# Designing a nanobody against a bacterial GCN5 family acetyltransferase

Target, a bacterial GCN5 family acetyltransferase: MQWQRGDYTISTDPALLDYAAIVAGLHQTYWAAERDPAIIIRSVEHSLCFGVYHGQQQIGLARVITDYAVFAYIDDVYILAEHRGQGLGKWLVQTMLAYPELQGLRRWLLATRNAQGLYAQVGFGPLASAEPWMEIFKQQTEN

Starting nanobody, numbered sequentially along the chain like the target: DVQLQASGGGSVQAGGSLRLSCVASQNILSFKFMGWYRQVPGSQRERVALIIKKTTDYAGSVEGRFTISRDNAKNSIYLQMNNLKPEDSAVYYCRAFRDSSYWGQGTQVTVSS

Predicted structure:
Amino acid sequence: MQWQRGDYTISTDPALLDYAAIVAGLHQTYWAAERDPAIIIRSVEHSLCFGVYHGQQQIGLARVITDYAVFAYIDDVYILAEHRGQGLGKWLVQTMLAYPELQGLRRWLLATRNAQGLYAQVGFGPLASAEPWMEIFKQQTEN
Amino acid sequence: DVQLQASGGGSVQAGGSLRLSCVASQNILSFKFMGWYRQVPGSQRERVALIIKKTTDYAGSVEGRFTISRDNAKNSIYLQMNNLKPEDSAVYYCRAFRDSSYWGQGTQVTVSS
């Protein structure tokens, strides 16, 4: 599927994904600056990805980990700096939430350091309770 | 089954140039990416340059000085290293990735001031 707004396109077609652009884009983020390109490519291959394109150039991504039935986790959302300020981030998240195969999920989850305002505009809020959530966290060792 | 042979290392004075070569035993178009990494003793390997299809990616410390290139007919990638600095001294490793990573033996680059 694809969606258009002006010269921008959002697409879920895996054939359009530009792995070099995704690696470079994620390396500009605070959370993935040191992530191994092999890990980036593997994660993209095993996720539902929404690419954001300006013409034929990929300038953004959202990566959704999901079973299409119960749960979705949003990760690796970025818009390249030179394309920000045009509402593309909100449009991307709205497009993900409206995606036909993702309707009816019990839970959408994400973590963000500084984009709470963006996600709040489309219905995300803080966890009602953190108590039932558990994790094994491993500090990443890059390189 | 995949063998990578790196060559072209050596000693050079600061400001000099070297060209590294890496020859693959298989068609390099079968790899999702290839690239160069480097390592100083006691540190982790760090990315230097990648080539993914027609796109190149560089670590900030080498951008503008190093150029990765590919010759599909020779199943090879290269790293042209210009304006070398003492901090570029390291063992340089060639990498190819398909479903797992394949690494060449390192080639030593030593840059003296």

Every structure and binding outcome here comes from modelling the complex, and none has been measured.

## CDR3 and CDR1

Does a candidate with F97V, in the binder's CDR3, bind the target more tightly than the parent sequence, our best design so far?

Prediction: No; binding is weaker. The F97 ring rests against A38 on a target helix, whereas the valine candidate has no reliable modelled position on the target. A short, branched side chain probably covers this surface less well. The parent keeps F97.

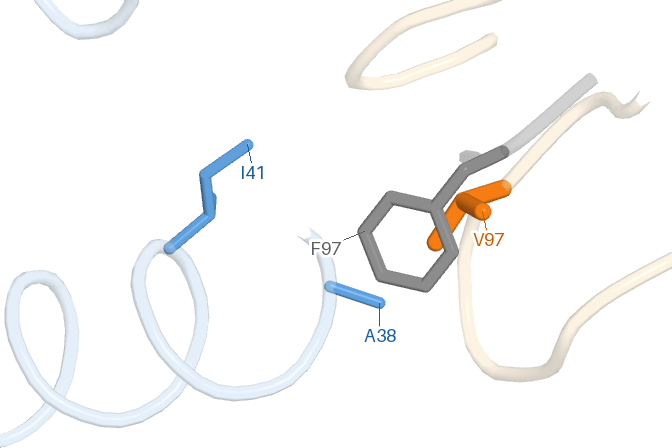
F97V beside target A38 and I41, with the old side chain in gray, the new one in orange and target residues in blue. In every panel, a dashed line is a polar contact in that particular model; only those that persist from model to model count as bonds in the text.

How does F33H, in CDR1, alter the way the binder recognises the target?

Prediction: Recognition worsens. Binder F33 lies against a nonpolar patch made of target P37, A38 and I41. With histidine, the model cannot place the binder with confidence. A smaller, more polar ring plausibly suits that patch poorly, and F33 stays.

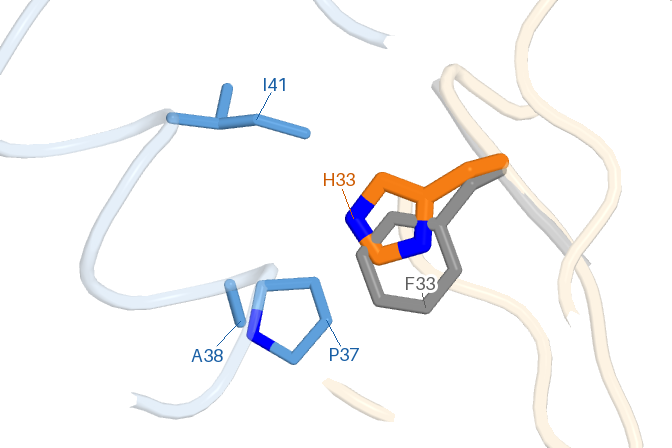
F33H, overlaid on the parent's pose, with target P37, A38 and I41.

Compare the candidate carrying R95P in CDR3 with the parent sequence: which binds more tightly?

Prediction: The parent does. Its R95 forms a salt bridge with D36 in a target loop, while the proline candidate settles into no clear arrangement. Proline removes the positive charge and restricts the backbone, and either could be responsible. R95 is retained.

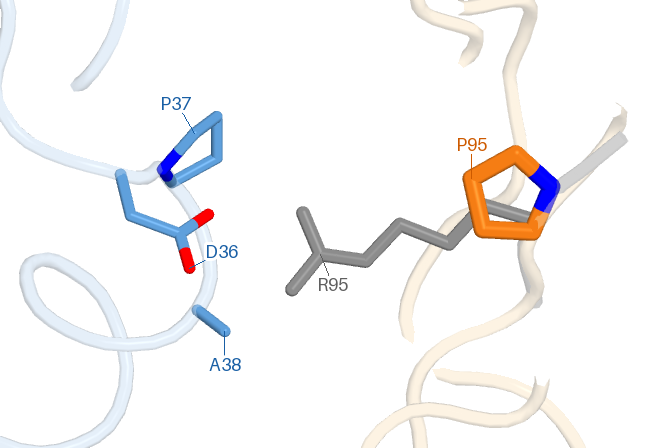
R95P, overlaid on the parent's pose, with target D36, P37 and A38.

How would you describe the impact of F97Y on binding?

Prediction: Positive, most likely. Tyrosine keeps the ring contact with target A38. Elsewhere, binder K32 now leans on target I41, and a backbone hydrogen bond links binder R45 to target N143. The added hydroxyl has no evident partner, so its role is unclear. This candidate becomes the parent sequence.

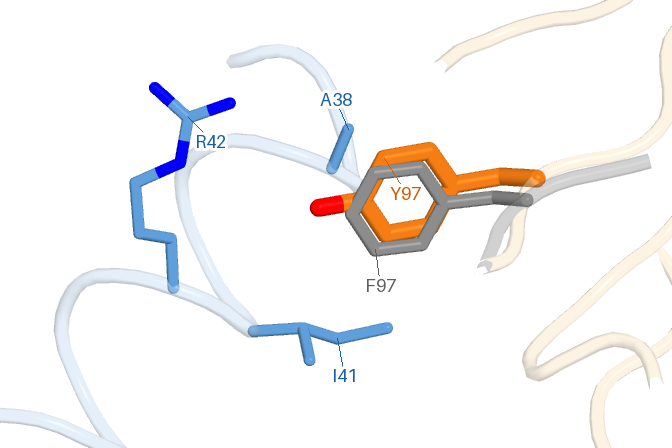
F97Y with target A38, I41 and R42.

True or false: F33Y makes the nanobody a weaker binder.

Prediction: True, it becomes much weaker. Where F33 covers target P37, A38 and I41, tyrosine leaves the docking uncertain. Both histidine and tyrosine bring polar atoms here, which suggests that the site prefers a purely hydrocarbon ring. The same added hydroxyl can thus have opposite effects at different positions. The parent is unchanged.

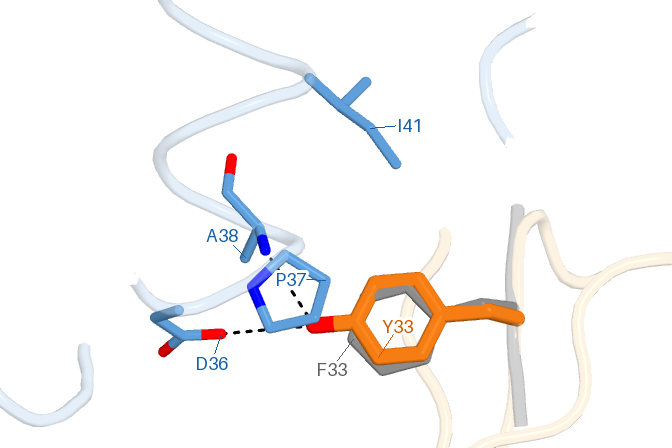
F33Y with target D36, P37, A38 and I41.

## CDR2 and CDR1

Would you expect T55F, in CDR2, to destabilise the complex?

Prediction: Yes, the complex is likely destabilised, and severely. Binder T55 touches A20, on another target helix. A nonpolar ring might seem a natural partner for alanine, yet the phenylalanine candidate yields no trustworthy complex, and the contacts do not say why. T55 stays in the parent.

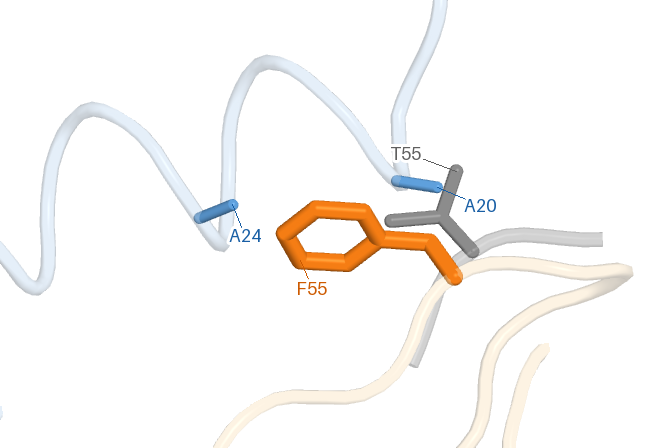
T55F with target A20 and A24.

Does the candidate with K32T, in CDR1, hold the target more tightly than the parent sequence?

Prediction: No; its hold is weaker. Binder K32 both lies against target I41 and forms a salt bridge with target E45. Threonine has neither the reach nor the charge, which may explain why no dependable binding mode emerges. The lysine is kept.

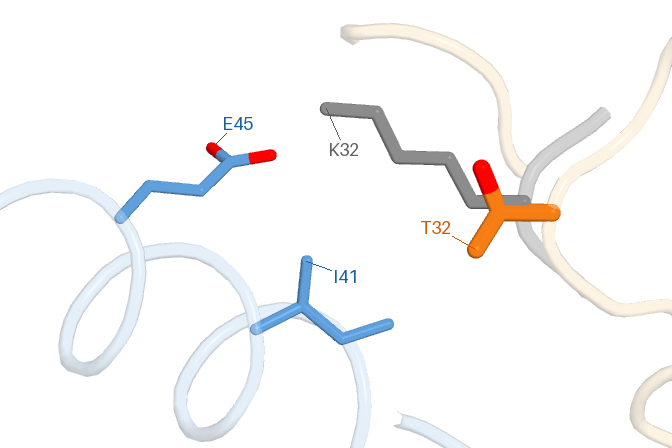
K32T with target I41 and E45.

What does T55W do to the binder's recognition of the target?

Prediction: Recognition improves. Threonine reaches only target A20, but tryptophan spreads over A20, V23 and A24. Binder Y97 also gains contact with target I41, while binder R45 and R47 lose their links to target N143 and H27, respectively.

Small residues on a helix leave room for a broad ring to lie flat. Since phenylalanine fares so poorly, the benefit probably depends on tryptophan's particular shape more than on aromatic character alone. W55 joins Y97 in the parent sequence.

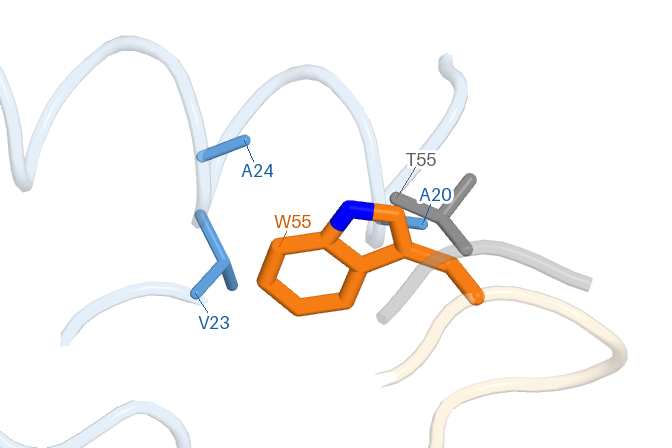
T55W with target A20, V23 and A24.

Set the candidate with I52L, in CDR2, beside the parent sequence: which is the tighter binder?

Prediction: The parent, by a wide margin. Its I52 sits against target A20 and V23, whereas leucine leaves the binder without a well-defined placement. The two side chains are equal in size but branch at different carbons, so shape seems to matter. I52 remains.

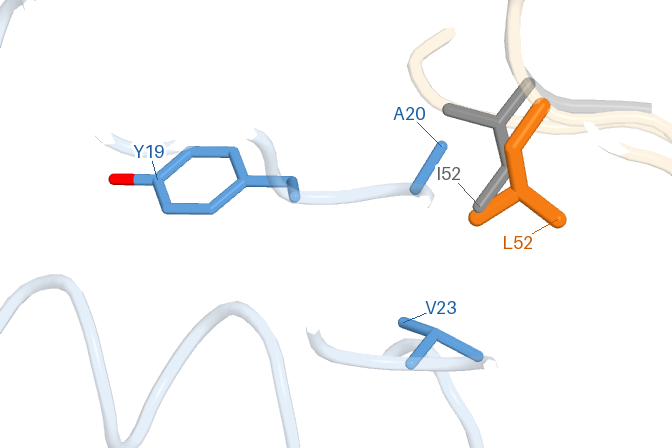
I52L with target Y19, A20 and V23.

And how would you describe the effect of I52V on binding?

Prediction: Strongly negative, most likely. Valine branches as isoleucine does but is a carbon shorter, and again the model finds no convincing fit. The contact with target A20 and V23 appears to need isoleucine's length as well as its branching. The replacement is dropped.

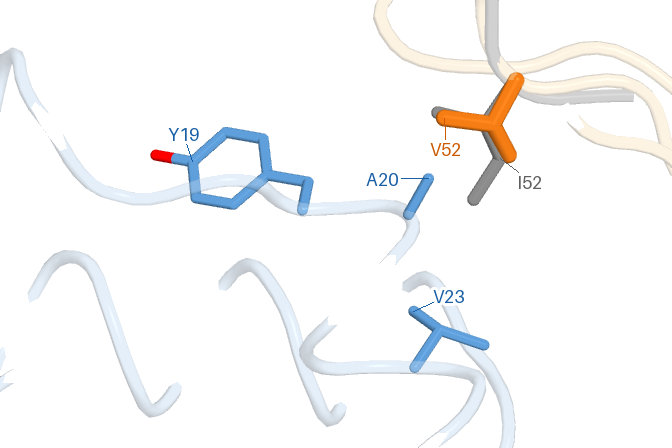
I52V, overlaid on the parent's pose, with target Y19, A20 and V23.

True or false: W55I weakens binding to the target.

Prediction: True, and greatly. Isoleucine still touches target A20 but gives up V23 and A24. Binder R47 returns to target H27, and binder D57 forms a hydrogen bond with that histidine, but these gains apparently cannot replace the coverage of the broad ring. W55 is retained.

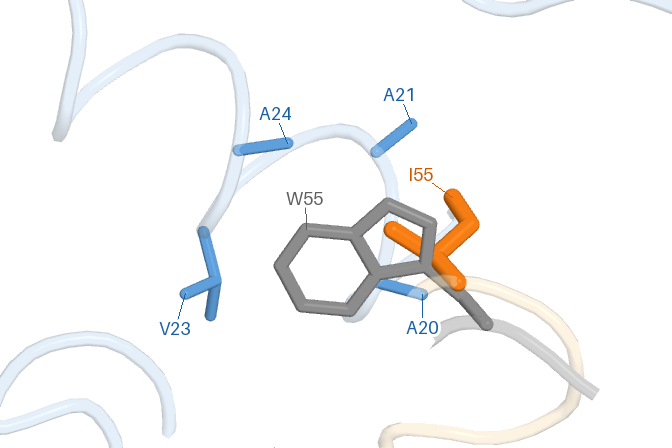
W55I with target A20, A21, V23 and A24.

Would you expect I52E to make the complex less stable?

Prediction: Yes, it is likely far less stable. Glutamate puts a charge where isoleucine meets the nonpolar target residues A20 and V23, and the binder's position becomes uncertain. Burying that charge would be costly, although the leucine and valine results suggest that losing isoleucine's shape is damaging enough. The parent keeps I52.

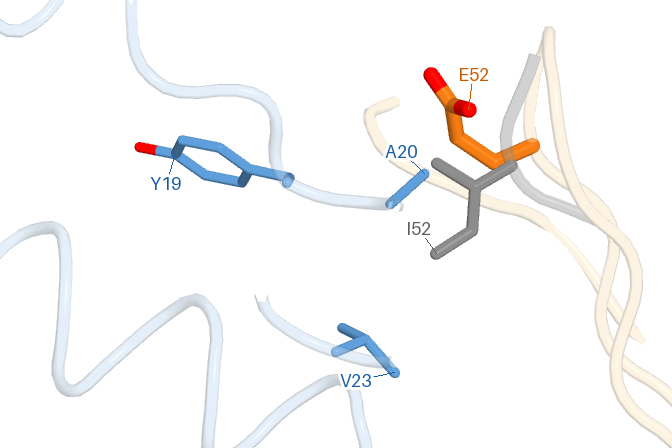
I52E with target Y19, A20 and V23.

## CDR3 and the far end of CDR2

Does the Y97G candidate bind more tightly than the parent sequence?

Prediction: No; binding is far weaker. Binder Y97 covers target A38 and I41, while the glycine candidate has no credible docked structure. Removing the side chain removes that packing and may also loosen CDR3. As with valine, the result points to a need for a ring, and Y97 stays.

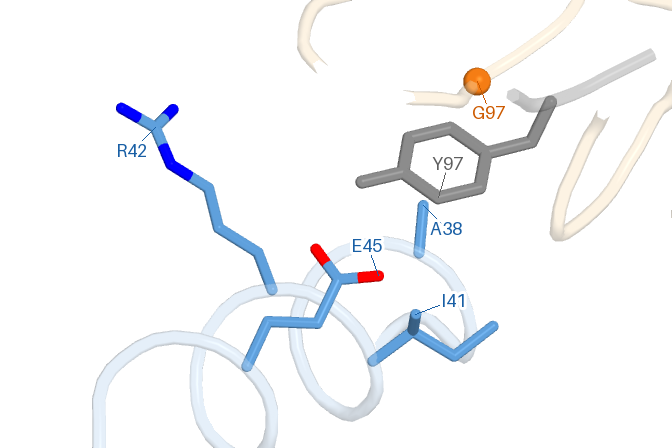
Y97G with target A38, I41, R42 and E45.

How does Y97F change recognition of the target?

Prediction: Recognition worsens. Phenylalanine meets target A38 and I41 just as tyrosine does, so the contacts do not explain the difference. Still, tyrosine is favoured whether the binder carries T55 or W55, which suggests that the hydroxyl contributes something. The parent keeps it.

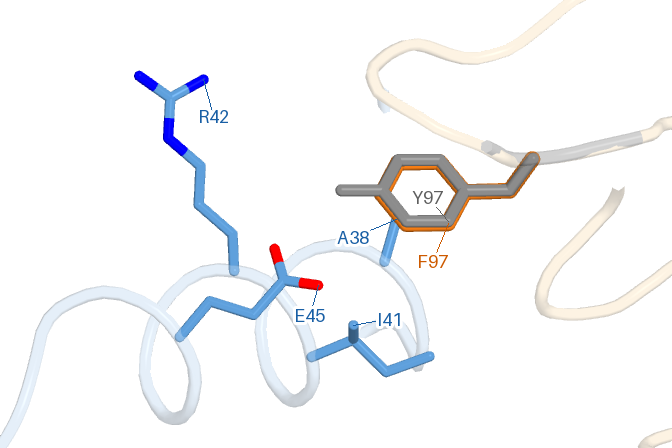
Y97F with target A38, I41, R42 and E45.

Compare the candidate carrying D57E in CDR2 with the parent sequence: which binds more tightly?

Prediction: The D57E candidate. Binder D57 only grazes target H27, whereas E57 both lies against the histidine and forms a hydrogen bond with it. The charge is the same, so the extra methylene probably supplies useful reach. E57 is carried forward.

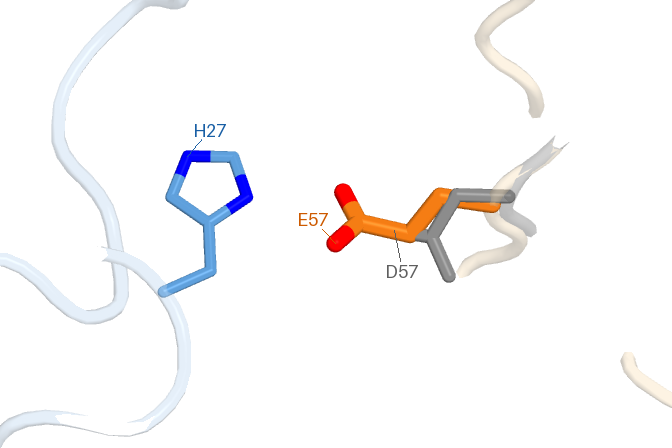
D57E with target H27.

## The interface as a whole

The best design combines F97Y, T55W and D57E. It has a confidently modelled interface and is predicted to bind far better than the starting nanobody.

Its sequence: DVQLQASGGGSVQAGGSLRLSCVASQNILSFKFMGWYRQVPGSQRERVALIIKKWTEYAGSVEGRFTISRDNAKNSIYLQMNNLKPEDSAVYYCRAYRDSSYWGQGTQVTVSS

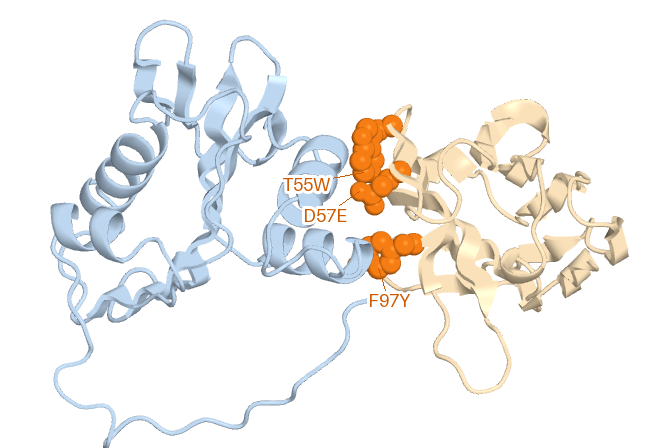
The whole final complex, with the target in pale blue, the binder in pale orange and side chains that differ from the start as orange spheres.

So what does this target want from a binder? The predictions favour closely fitted nonpolar contacts on two helices, with polar partners at the edges.

On the helix bearing target P37, A38 and I41, they favour phenylalanine at binder position 33 and tyrosine at 97. On either side, binder R95 pairs with target D36, and binder K32 with target E45, so long, positively charged side chains appear to suit both positions.

On the helix bearing target A20, V23 and A24, they favour isoleucine at binder position 52 and tryptophan at 55, with glutamate at 57 reaching target H27. Binder R47 and L50 also rest on target P37, and binder Q44 forms a hydrogen bond with target T141, though no replacement tests these framework and CDR2 contacts.

The predictions argue against polar rings at binder position 33, small side chains at 97, phenylalanine or isoleucine at 55, and the loss of either salt bridge. At 52 they disfavour a negative charge, and even the close relatives leucine and valine: being nonpolar seems insufficient there without the matching shape.